Researcher: How does a binder grip a surface that mixes acidic side chains with exposed greasy ones? The target is Fe-S-cluster-containing hydrogenase component 2 from an unclassified Halanaerobium, possibly just one domain, and the binder is a 65-residue helical miniprotein.

Target: MKKIVIEPEKCTGCRDCELVCSMTKEGEFNPMRALIKAVYFPEEMVTVPLTCLQCEDPLCMDVCPASAIGRNEAGAVVINEDRCIGCHMCVSVCPVGAIKDVPGRGVVTKCDLCKGEPACVDICSAGALSYEETDEFDTARSRSAAEEIRKVLKGGQL

Starting binder: GPHDRHIRVLNKMVEKNQKSAKRILIKFAKKYGMEDLVKNIEDMNKEELKELAKELFIEWLERHQ

Modeller: The site offers carboxylates at D16, E26, E28, E117 and D122, and nonpolar surface at L19, V20, M23, F29 and I123. The binder meets it mainly with its first two helices. All structures and binding outcomes here are computed predictions, not measurements.

Researcher: Each mutation goes into the binder, on the best design so far. Does S20Y help or harm?

Modeller: It harms predicted binding. S20, in helix 2, hydrogen-bonds to the target's E117. With tyrosine there is no reliable pose, perhaps because the ring needs too much room.

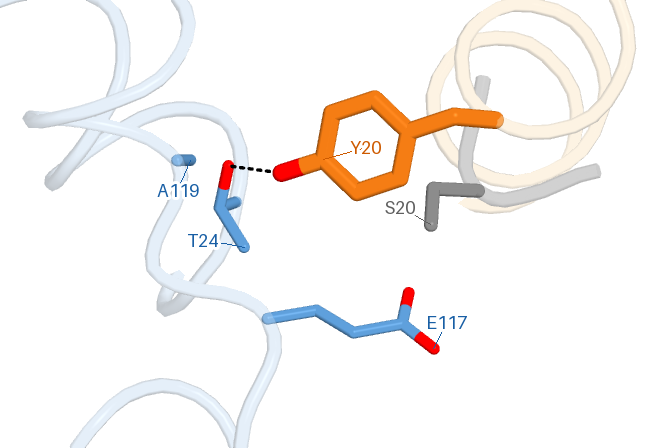
S20Y near target T24, E117 and A119, with the old side chain gray, the new one orange and target residues blue. Throughout, dashed lines are the polar contacts of just the one model drawn; only those that persist from model to model count as bonds in the text.

Researcher: Does K12R with K27Y give better affinity?

Modeller: No, poorer predicted affinity. In helix 1, K12 pairs with the target's D16 and hydrogen-bonds to its S125 and I123 backbone. In helix 2, K27 bonds to the target's T24 backbone. The variant's placement is uncertain, and I can't separate the mutations' effects.

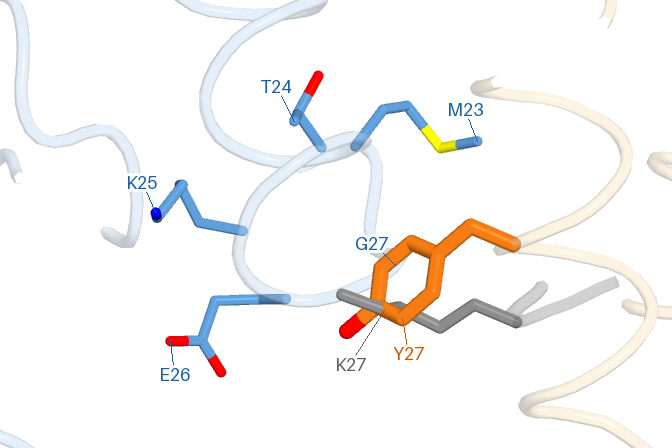
K27Y beside the target stretch from M23 to G27.

Researcher: I only have budget for improvements. Does K16W qualify?

Modeller: It doesn't; predicted binding drops. K16, in helix 1, rests against the target's D122. Tryptophan yields no dependable complex, and a bulky, uncharged ring may suit that acidic neighbor poorly.

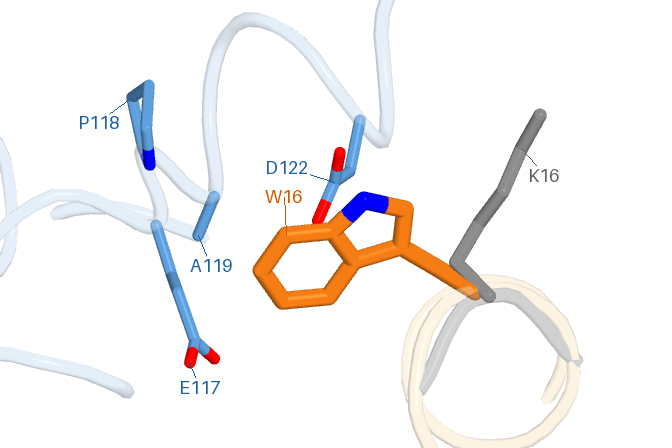
K16W laid onto the earlier design's pose, near target E117, P118, A119 and D122.

Researcher: Do M13Q, I24N and K27L together help or harm?

Modeller: They harm modelled binding, and the pose becomes uncertain. M13, in helix 1, only grazes the target's M23 and I123, while I24, in helix 2, sits against its M23 and T24. Two greasy side chains turn polar and K27 loses its hydrogen-bonding amine, so any of them could matter.

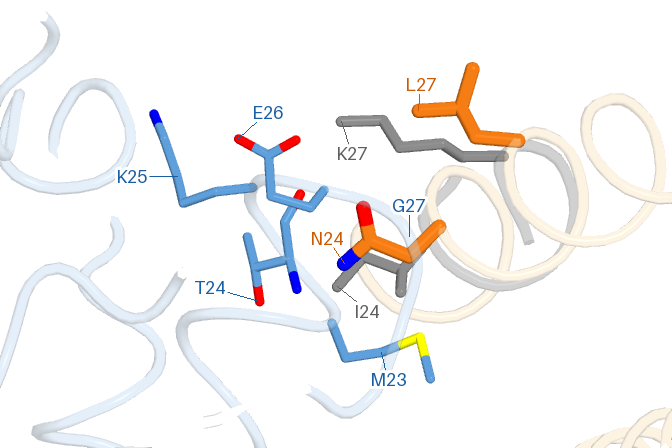
I24N and K27L laid onto the earlier design's pose, beside target M23 through G27.

Researcher: Does S20T improve affinity?

Modeller: Yes, predicted affinity rises, making this the best design so far. Threonine gives up serine's bond and only brushes the target's E117, A119 and D122. However, the binder's M13 now nestles against target D122 and I123, and its N17 bonds to D122, while V9 and K27 lose some contacts. I infer that the added methyl reseats the binder favorably.

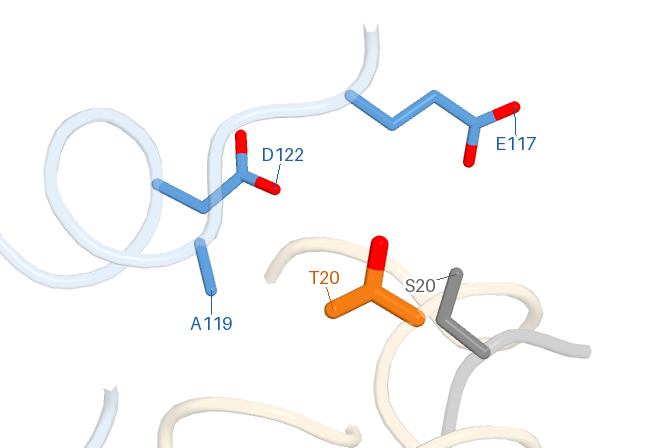
S20T near target E117, A119 and D122.

Researcher: Is the combination of M13W, K19Y and R23W worth the budget?

Modeller: No, predicted binding falls sharply. M13 lies against the target's V20, D122 and I123. In helix 2, K19 forms a salt bridge with the target's E117, and R23 sits close by. No convincing pose emerges, perhaps from crowding or lost positive charge.

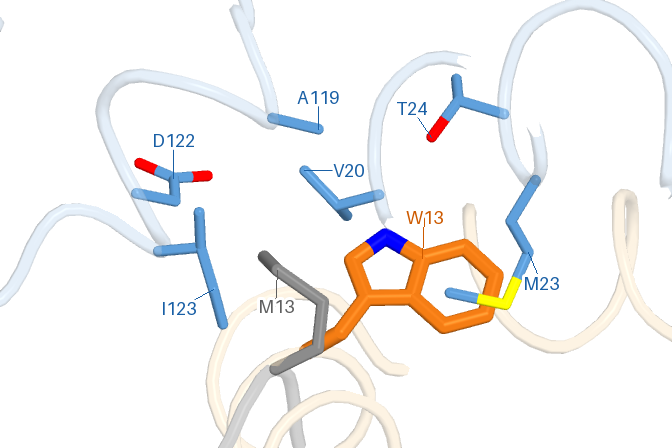
M13W among target V20, M23, T24, A119, D122 and I123.

Researcher: Tell me plainly what N17Y, I24V and K31M do.

Modeller: They badly harm predicted binding, leaving no trustworthy pose. The mutations remove loop residue N17's amide, which bonds to target D122, shorten I24 against target M23, and erase the helix 2 salt bridge from K31 to target E28. This design can't apportion the loss.

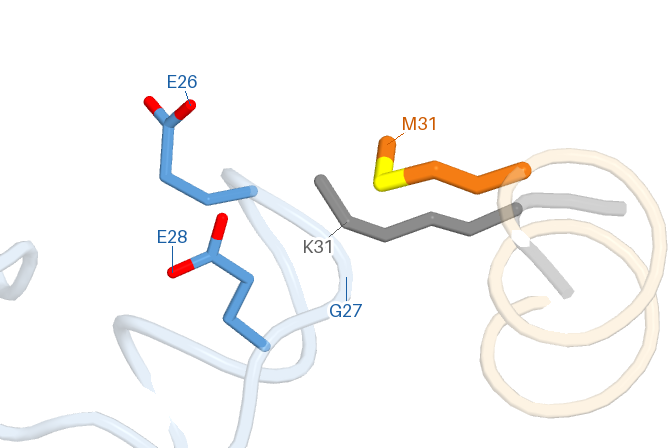
K31M beside target E26, G27 and E28.

Researcher: Does Y32K give better affinity?

Modeller: No, predicted affinity is about equal, so Y32 stays. Its ring, in helix 2, leans on the target's E28. Lysine might seem a natural partner for that acid, but it hardly reaches G27 or E28 and forms no salt bridge. The binder's F28 also loses touch with target F29.

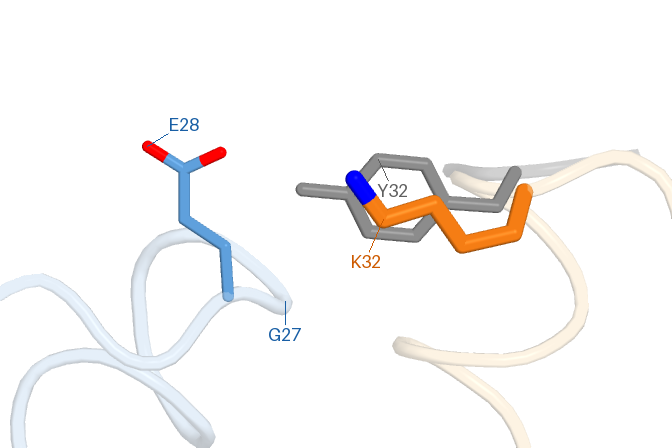
Y32K near target G27 and E28.

Researcher: Does N17Y alone earn a place?

Modeller: It doesn't; predicted binding falls steeply, with no settled pose. This mutation alone could account for the earlier triple's loss. Asparagine's short amide donates a hydrogen bond to the target's D122, a geometry tyrosine probably can't reproduce.

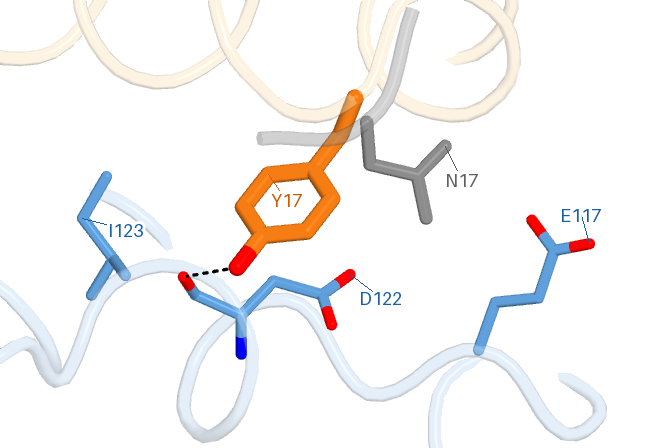
N17Y near target E117, D122 and I123.

Researcher: Do R8W, I24K and F28Y help or harm?

Modeller: They do severe harm in the prediction. Helix 1 loses the R8 salt bridge to target D16. Helix 2 gains a charge facing target M23 and a hydroxyl on the ring that meets target F29. With the pose unresolved, each remains a suspect.

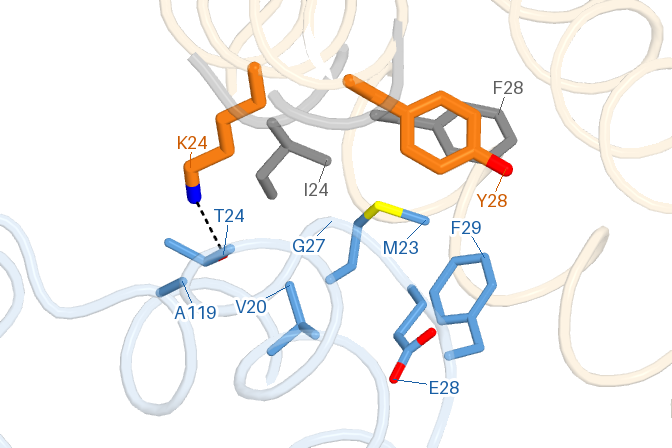
I24K and F28Y near target V20, M23, T24 and F29.

Researcher: Does Y32H raise affinity?

Modeller: Yes, predicted affinity improves, and we keep it. Where tyrosine rested on the target's E28, histidine hydrogen-bonds to the backbone of its G27. The compact ring seems to position a polar group where neither tyrosine nor lysine does.

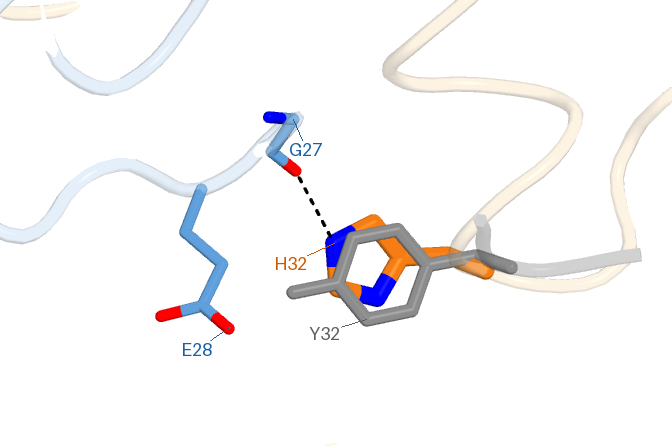
Y32H near target G27 and E28.

Researcher: Does K12R alone qualify as an improvement?

Modeller: No, predicted binding is flat, so K12 stays. Arginine keeps the salt bridge to target D16 and the contact with I123, but loses the bonds to S125 and the I123 backbone. The binder's H6 also leaves target L19. The charge pair may matter most. This casts suspicion on K27Y in the earlier pair, though the background differs.

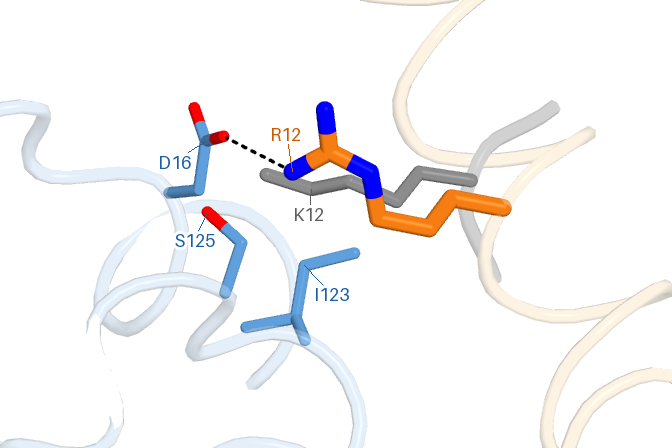
K12R near target D16, I123 and S125.

Researcher: Is R23W alone helpful or harmful?

Modeller: Very harmful to predicted binding. In the best design so far, R23 forms a salt bridge with the target's E117. Tryptophan can't supply that charge, which plausibly explains why no credible complex appears.

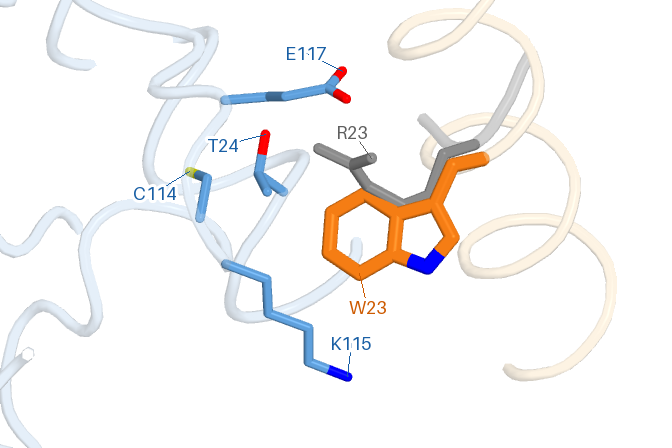
R23W near target T24, C114, K115 and E117.

Researcher: Does K19R with F28M give better affinity?

Modeller: Yes, better predicted affinity, and both carry forward. Arginine preserves lysine's salt bridge to target E117. Methionine keeps phenylalanine's contact with target M23 but drops F29, and the binder's T20 gains a bond to E117. A flexible side chain may let helix 2 settle better, but neither mutation can take sole credit.

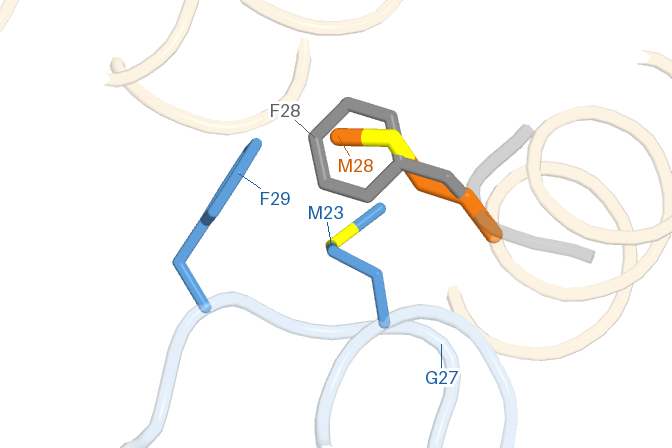
F28M near target M23, G27 and F29.

Researcher: Should I spend on R19L with K31F?

Modeller: No, predicted binding drops heavily, and the placement becomes unreliable. The binder's R19 pairs with target E117, and its K31 with target E26 and E28. Making both hydrophobic probably leaves those acids poorly matched, though I can't say which costs more.

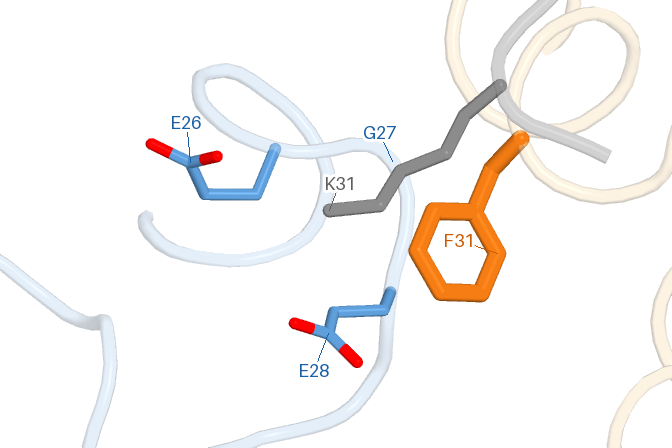
K31F beside target E26, G27 and E28.

Researcher: Do K16R, I24L and K31R help or harm?

Modeller: They help predicted binding, and all are kept. Where K16 merely touched target D122, arginine bonds to its backbone and reaches I123 and S125. Leucine trades target T24 for V20 while keeping M23. R31 retains lysine's salt bridges and E26 backbone bond, and also lies against target E28. The binder's V9 shifts toward target L19 and F29, while its T20 loses the E117 bond. Longer reach and better greasy contact may both contribute.

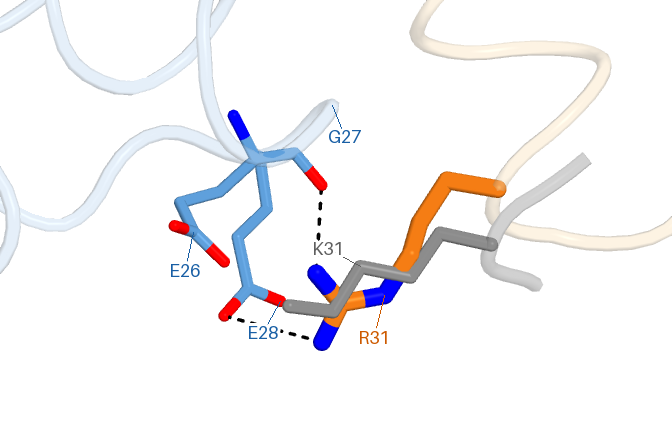
K31R beside target E26, G27 and E28.

Researcher: Does F57Y improve affinity?

Modeller: Yes, predicted affinity rises, so it stays. F57, in helix 4, no longer touches the target consistently, whereas tyrosine rests on target F29. The binder's H6 also regains target L19, and its K27 meets target E26. The hydroxyl shows no bond to the target, so subtle repositioning is my guess.

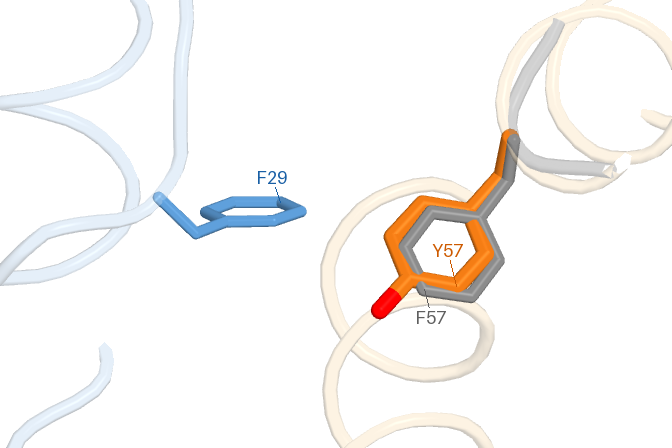
F57Y near target F29.

Researcher: Does M13I make the budget?

Modeller: It doesn't; predicted binding is level, so M13 stays. Methionine spans the target's V20, A119, D122 and I123, while the shorter isoleucine keeps only D122 and I123. Those may be the contacts that count.

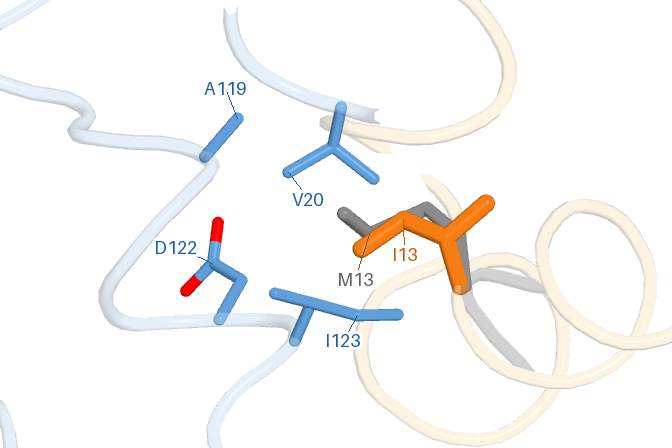
M13I near target V20, A119, D122 and I123.

Researcher: Which design is best overall?

Modeller: The one carrying K16R, K19R, S20T, I24L, F28M, K31R, Y32H and F57Y. Its modelled interface is confident, and its predicted binding is far better than the starting design's.

Final binder: GPHDRHIRVLNKMVERNQRTAKRLLIKMAKRHGMEDLVKNIEDMNKEELKELAKELYIEWLERHQ

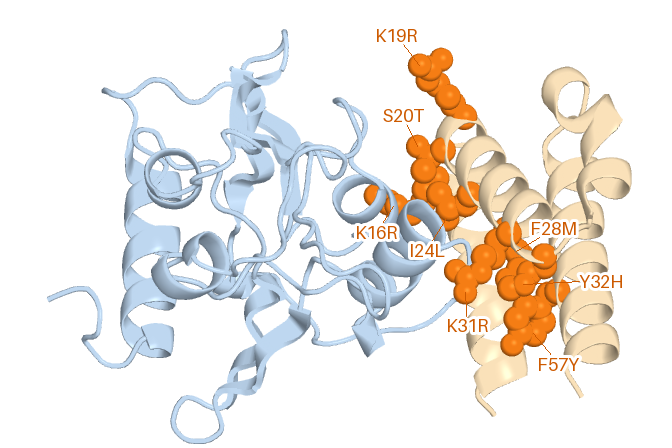
The final complex, with the target pale blue, the binder pale orange and side chains that differ from the start as orange spheres.

Researcher: What does this target want from a binder?

Modeller: The predictions favor positive side chains at its acids: binder R5 and K12 at target D16, R19 and R23 at E117, and R31 at E26 and E28. They favor compact polar residues too, with binder N17 and T20 at target D122 and H32 at the G27 backbone, while the longer R16 reaches D122's backbone.

For nonpolar contact, they favor medium-sized side chains, with binder M13 against target V20 and I123, and L24 and M28 against M23. Binder H6, V9, L10 and Y57 gather around target F29. Several of these preferences rest on combined mutations, and positions 5, 6, 9 and 10 are never varied.

The clearest thing to avoid is a large aromatic at binder position 16, 17, 20 or 23, since each lowers predicted binding alone. Less certainly, the predictions disfavor removing the charge at 19 or 31, or making 24 polar.